Interviewer: One isoleucine on the target, 2-C-methyl-D-erythritol 4-phosphate cytidylyltransferase from Lactococcus, draws side chains from every helix of this minibinder.

The target sequence is MNYVVIFAGGVGSRMSSKLGPIQYMEVEEKPILIYTLERFSTNELIDKIVVVVACDYVRYVEELVARFKVDKVVAIVVGGDCSHASIIEGIKAVKKDGASDDNMILFHDGIRPIINQFTICNCIKGAEENGNSITCIPAIETFAQSLDRACVDSVTIREDMFSLQAPQAYHFKDAYELNQRAIQEGIVGTVADQAELNCYYGKTLYLCEGLHGNTKIKYPIDFTYFEFLVKSGKYQKIVNDMPF

The binder starts as GKEARFQELLQQLKATFDKVVADDKMSEAQADRLKSILRQMLQVFPGDQSARTILEMVPPNYAMDQ

Co-folded model of the target and the binder:
Amino acid sequence: MNYVVIFAGGVGSRMSSKLGPIQYMEVEEKPILIYTLERFSTNELIDKIVVVVACDYVRYVEELVARFKVDKVVAIVVGGDCSHASIIEGIKAVKKDGASDDNMILFHDGIRPIINQFTICNCIKGAEENGNSITCIPAIETFAQSLDRACVDSVTIREDMFSLQAPQAYHFKDAYELNQRAIQEGIVGTVADQAELNCYYGKTLYLCEGLHGNTKIKYPIDFTYFEFLVKSGKYQKIVNDMPF
Amino acid sequence: GKEARFQELLQQLKATFDKVVADDKMSEAQADRLKSILRQMLQVFPGDQSARTILEMVPPNYAMDQ
């Protein structure tokens, strides 16, 4: 049994405060969130979907899921006060739905609609083989660490660096226990994502090949590009594409 | 300023994308135009990850329609 938790709890927009949350902006009368949900609902290895939203949007997302006939959605739940707390609400919903220890749980962003069936399947298979699987691409820039925001403390070797994407796949038992531990130790919200949480607790993470265009739709340029992909027919080719 | 120039380039990018949609194909000249606009956007803000990512997606980088 393979669950995916789709995070759509953001209420701000980097495009404009008047536009509302970007996951609900539409291309061809379909919200970005729905494009993302469809990538998972139509994937043969995904069995169930949990959507995590802001409290004011629960009914709206219920209406969207019904209107667009998005299959496999078993819960739409209210997120927490930070991204980590929202992921925990997703994990609780999966547990409540009856997930067993050997089930898989995937985490994905509601504003990442540019993903193909092969990458989703490959991420799941990587987790089956290695215990977890983190979608990534090679980094295109060198990074510097600066603790005081004035001086460089370290510089990365770019050839060793990867940009982490989504989905991220784990055995449900592992994700559940690690996040229960984070709650008990009072560190919820001190890490950015599940990969960082796993590293904090010394867990080995395994990379899998991502998709170069699998970006968050955050800024006007991202929306402009996504709109082009949809209207030109290129989006459908991307989402059904096999390895290059 | 830099922000005003970037917004001008974004409008040019959108207009070129809209033309490709209207033509129902992307010509070599339109692909070159898109790349030129995106490279100019990177001259304004070299660290713009969105522009860099999109530039790599314009044909012939991938075998999606090339």

What surrounds that isoleucine?

Designer: I221 shares a target helix with T224, Y225 and F228, flanked by loops bearing E141 and H212. Every structure here, and every verdict on binding, is computed rather than measured.

Interviewer: The first round makes L13A and Q49M in the binder. L13 rests on the target's I221, and Q49 hydrogen-bonds to its E141. Which direction does binding move?

Designer: Sharply downward, in the prediction. M49 lies against the target's I140 and E141, but A13 hardly reaches I221. Shortening the leucine plausibly leaves a hydrophobic gap, though either change could contribute. The starting design stays as our reference, the best so far.

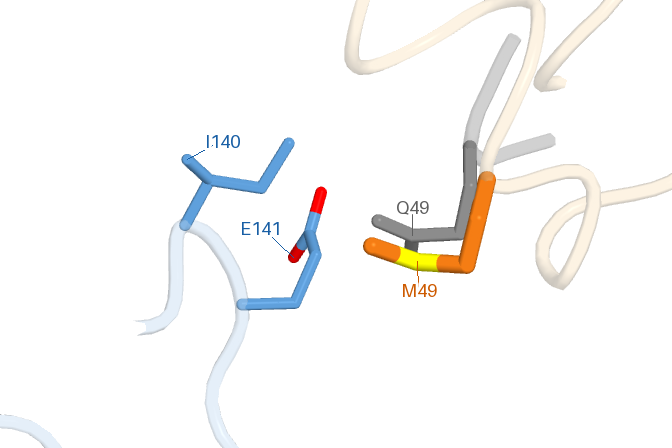
Q49M beside the target's I140 and E141, with the old side chain gray, the new one orange and target residues blue. The close-ups each come from a single predicted structure, whose polar contacts are dashed; only those that persist from model to model count as bonds in the text.

Interviewer: Q49I and E56Q replace the binder's hydrogen-bonding partners for E141 and H212. Would this variant bind better or worse?

Designer: Neither; it is predicted to be about the same. I49 has no lasting contact, and Q56 leans on the target's I140. Both hydrogen bonds seem dispensable, perhaps because water can replace them. The reference stands.

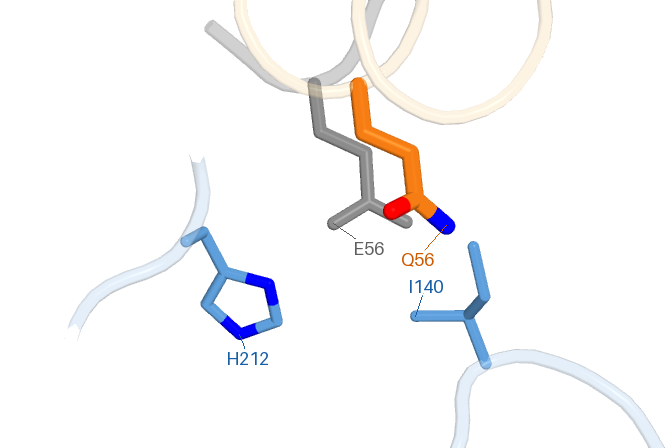
E56Q with the target's I140 and H212.

Interviewer: Next come V21T and E56S. The binder's V21 sits against F228, K231 and S232, and E56 bonds to H212. Could these boost binding?

Designer: No, the model expects a reduction, so neither is kept. S56 still bonds to H212, while T21 loses F228. I suspect threonine's hydroxyl suits that aromatic ring less than valine's methyl does.

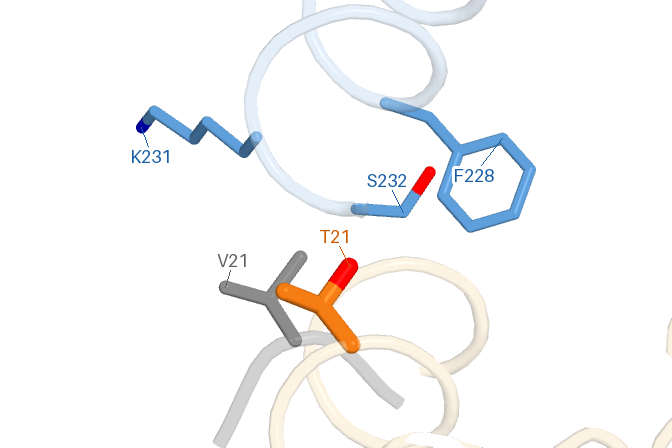
V21T with the target's F228, K231 and S232.

Interviewer: What about K14Q and T53Q? The binder's K14 lies on T224 and forms a salt bridge with E227; T53 grazes H212, G213 and T215. Which way does binding go?

Designer: Downward, as modelled, and we drop both. Q14 keeps T224 without the salt bridge, and Q53 only skims T215. The lost charge or the extra bulk at 53 might be responsible.

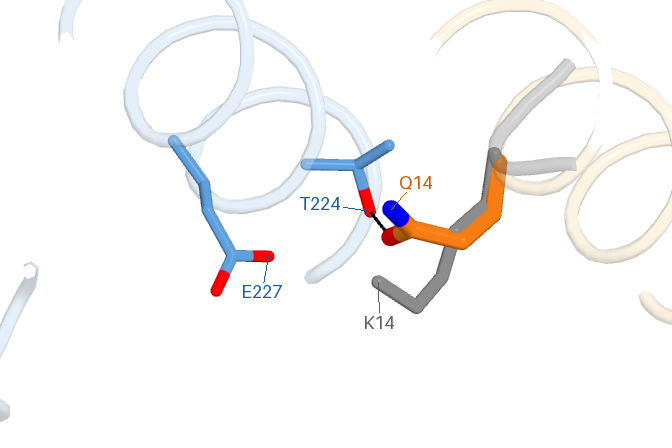
K14Q with the target's T224 and E227.

Interviewer: Now I54L and D65N. The binder's I54 nestles against I221 and Y225, while D65 brushes K237. Better or worse than the reference?

Designer: Far worse, by prediction. The model cannot place this variant reliably, so there are no new contacts to interpret. Leucine branches farther from the backbone than isoleucine and may fit poorly there, but D65N could also matter.

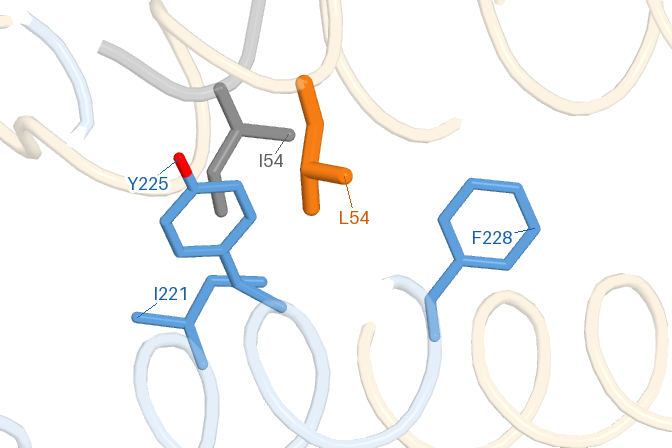
I54L with the target's I221, Y225 and F228.

Interviewer: The next round pairs P46S, in a binder loop just touching E141, with I54V, again at the contact with I221 and Y225. Could that strengthen binding?

Designer: No, predicted binding falls steeply, again without a trustworthy pose. Valine keeps isoleucine's branching but is shorter. Both results suggest that 54 needs isoleucine's exact shape, although losing proline might also loosen the loop. We stay with the start.

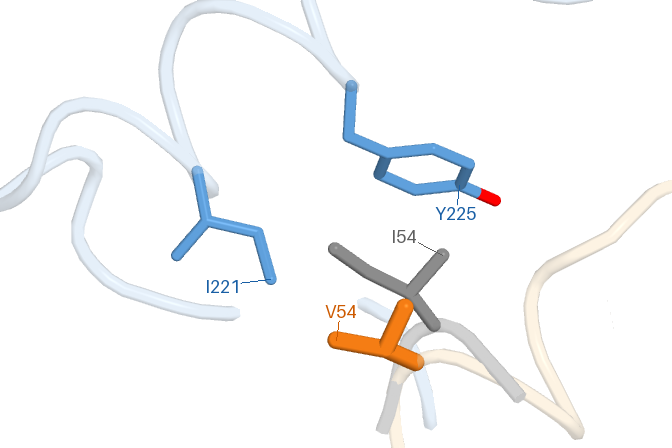
I54V, laid onto the earlier design's pose, with the target's I221 and Y225.

Interviewer: Then F6W and M57L. The binder's F6 scarcely meets I221, and M57 covers H212, G213 and Y225. Where does binding go?

Designer: Upward, in the prediction, and this becomes the reference. W6 settles onto I221, and L57 keeps methionine's partners. The larger ring may bury more hydrophobic surface, and leucine is less flexible, but their effects aren't separated.

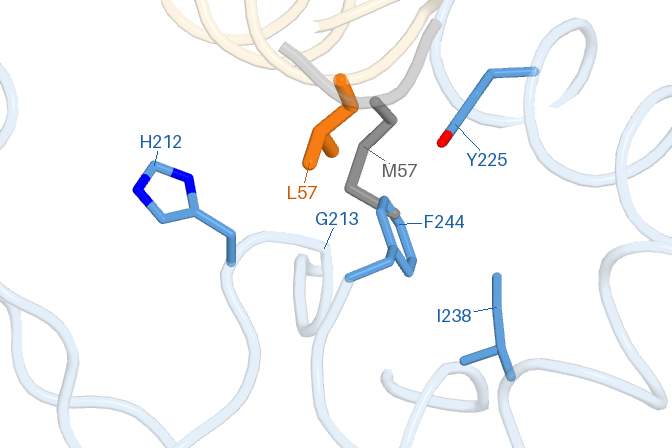
M57L with the target's H212, G213, Y225, I238 and F244.

Interviewer: On that background come K14G and T53N. K14 holds T224 and E227, while T53 lightly touches I140, H212 and T215. Better or worse?

Designer: Much worse, as computed, so both go. N53 hydrogen-bonds to the H212 backbone and meets Y225, but G14 has almost no hold on T224. Glycine removes the packing side chain and tends to destabilize helices, which may outweigh the new bond.

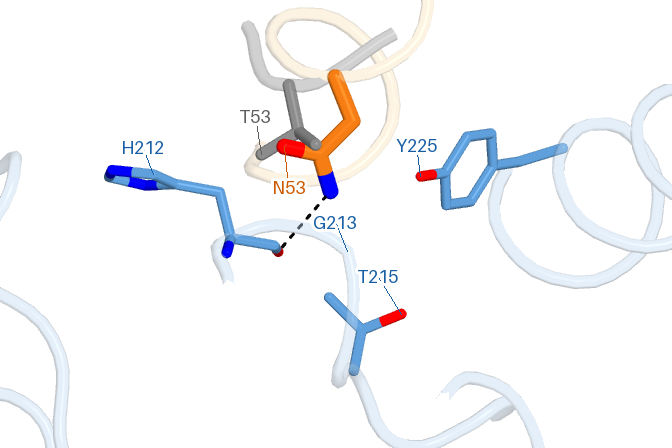
T53N, with the old binder laid onto the new pose, beside the target's H212, G213, T215 and Y225.

Interviewer: V20Y and V21Q alter the binder's valines on F228; V21 also reaches K231 and S232. Could they improve binding?

Designer: No, a large loss is predicted, and the valines stay. Y20 still meets F228, but Q21 makes no consistent contact. As with threonine, a polar residue at 21 gives up F228, though tyrosine's bulk may hurt too.

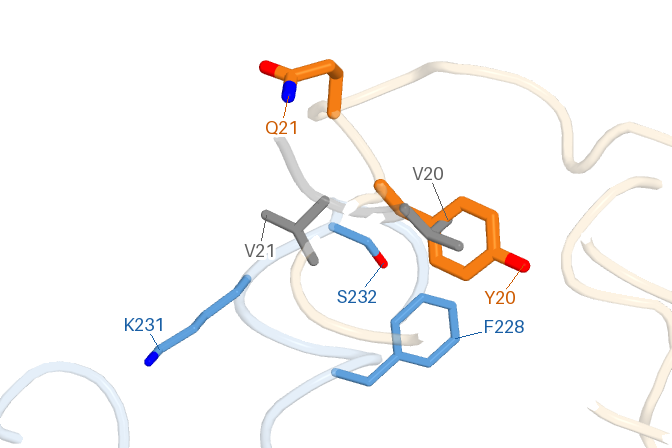
V20Y and V21Q with the target's F228, K231 and S232.

Interviewer: Next are A4E and N61L, where neither original residue keeps contact with the target. Which direction does binding take?

Designer: Strongly upward, the model says, making this the new reference. E4 stays off the interface, but L61 packs against Y225 and K234, and the binder's M64 gains K234, K237 and F244. Leucine probably anchors the end of the third helix on the tyrosine ring and lysine's hydrocarbon stem, though A4E may contribute indirectly.

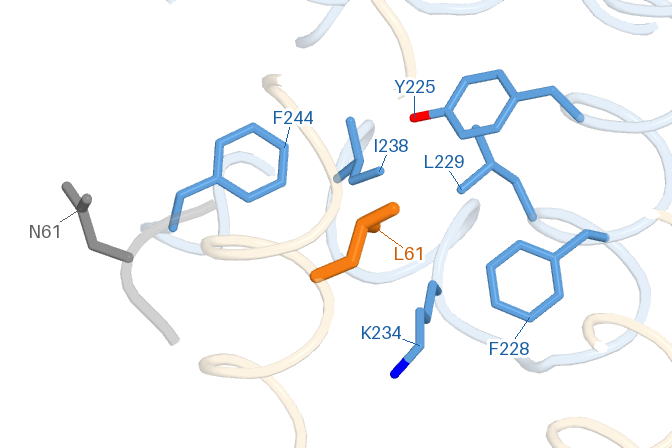
N61L, with the old binder laid onto the new pose, beside the target's Y225, F228, L229, K234, I238 and F244.

Interviewer: Now K14Y and A51Q. The binder's K14 engages T224 and E227, and A51 sits at the fringe of I221. How does this compare?

Designer: It is predicted to bind far worse, so neither carries forward. Y14 retains only T224. Q51 presses on I221, while the binder's W6 loses it. A longer polar side chain may disturb that hydrophobic cluster, but this pair alone can't assign the cause.

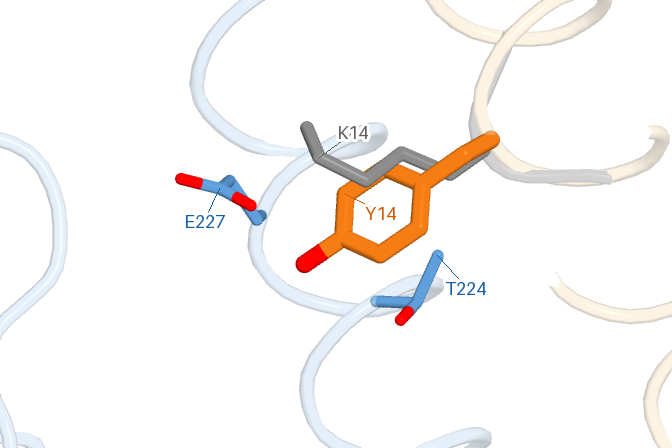
K14Y with the target's T224 and E227.

Interviewer: D48N changes a binder loop residue with no regular contact, and L57Q replaces the leucine on H212 and Y225. Could these boost binding?

Designer: No, modelled binding stays about level, and the reference holds. N48 remains uninvolved, while Q57 lies against G213 and Y225. Glutamine's methylenes may supply enough packing here.

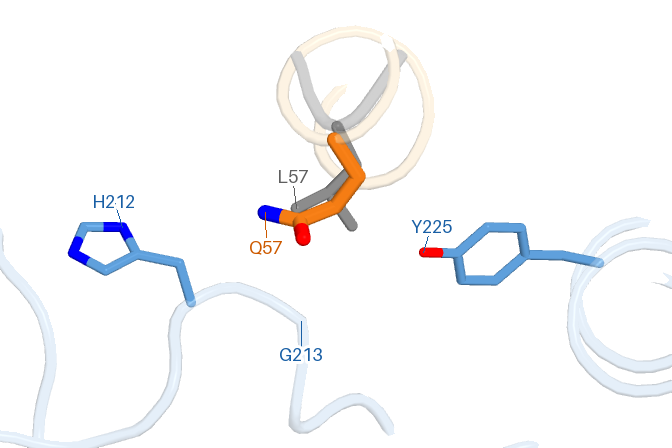
L57Q with the target's H212, G213 and Y225.

Interviewer: Consider W6Y and E56L. The binder's W6 rests on I221, and E56 hydrogen-bonds to H212. Does binding rise or fall?

Designer: It stays roughly flat in the prediction, so we keep neither. Y6 makes only glancing contact with I221, and L56 lies against H212. Position 56 again looks tolerant, and tryptophan may be optional, unless the changes offset each other.

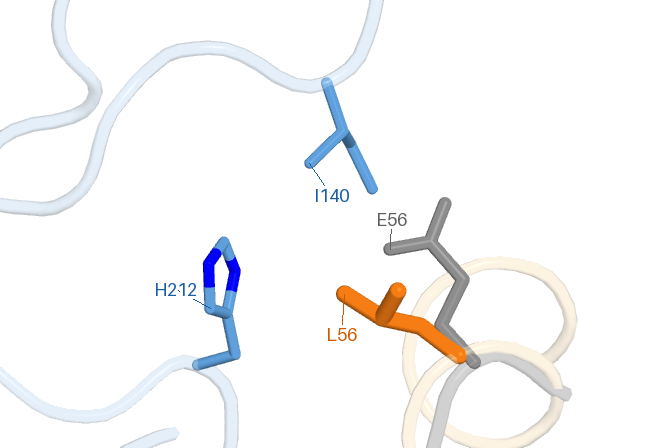
E56L with the target's I140 and H212.

Interviewer: What of F17Y and D65N? The binder's F17 spans T224, Y225 and F228, and D65 now forms a salt bridge with K234. Better or worse?

Designer: Neither; the expected binding is similar, and the reference remains. Y17 preserves the ring's contacts, while N65 only brushes K234. That salt bridge seems expendable, which points toward I54L as the cause of the earlier drop, albeit on a different background.

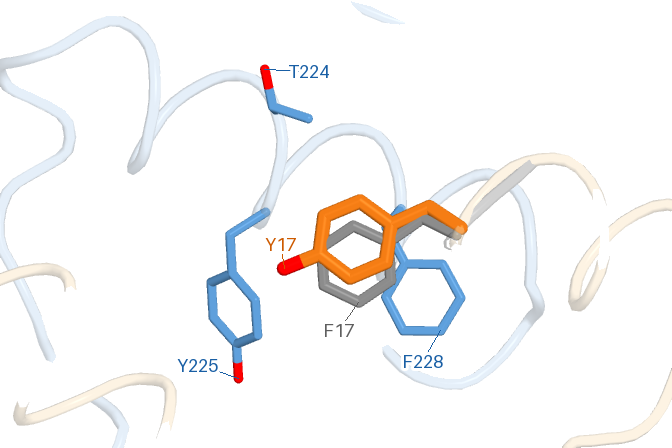
F17Y with the target's T224, Y225 and F228.

Interviewer: K14Y appears with P60W. The binder's K14 contacts T224 and E227, and P60 rests on F244. Could this pair raise binding?

Designer: No, it is predicted to stay about level. Y14 keeps T224, W60 reaches the target's I238, and the binder's L61 loses Y225. Unless W60 compensates, the E227 salt bridge is unnecessary, making A51Q the likelier source of the earlier loss.

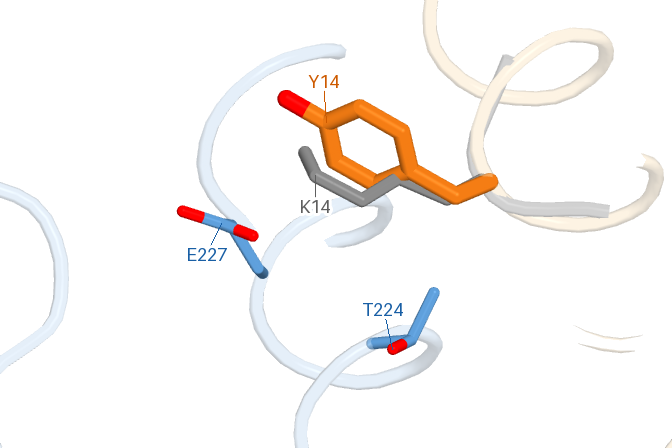
K14Y with the target's T224 and E227.

Interviewer: So which design comes out best?

Designer: The one carrying A4E, F6W, M57L and N61L, with a confidently modelled interface and far better predicted binding than the start.

Its sequence is GKEERWQELLQQLKATFDKVVADDKMSEAQADRLKSILRQMLQVFPGDQSARTILELVPPLYAMDQ

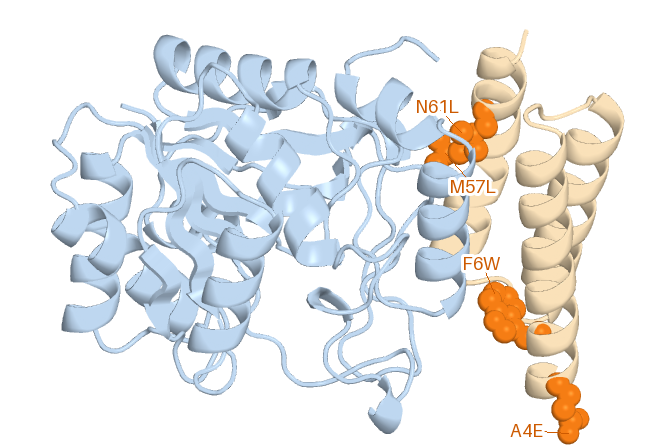
The final complex, with the target pale blue, the binder pale orange and side chains that differ from the start as orange spheres.

Interviewer: What does this target want from a binder?

Designer: The predictions favor hydrophobic cover along its helix, bearing in mind that every change came paired. Around the target's I221, that means binder residues L10, L13, M41 and especially I54, with an aromatic ring at 6. Its Y225 and F228 suit an aromatic residue at 17, and F228 suits compact nonpolar residues at 20 and 21. Leucine at 61, with M64, extends the interface toward the target's K234 and F244.

The binder's S50 and R52 bond to D222 and E141, though neither is varied. Positions 56 and 57 look more forgiving, as do the polar contacts from 49 and 65. The predictions argue against shrinking L13, reshaping I54, making 21 polar, putting glycine at 14, or crowding the target's I221 from position 51.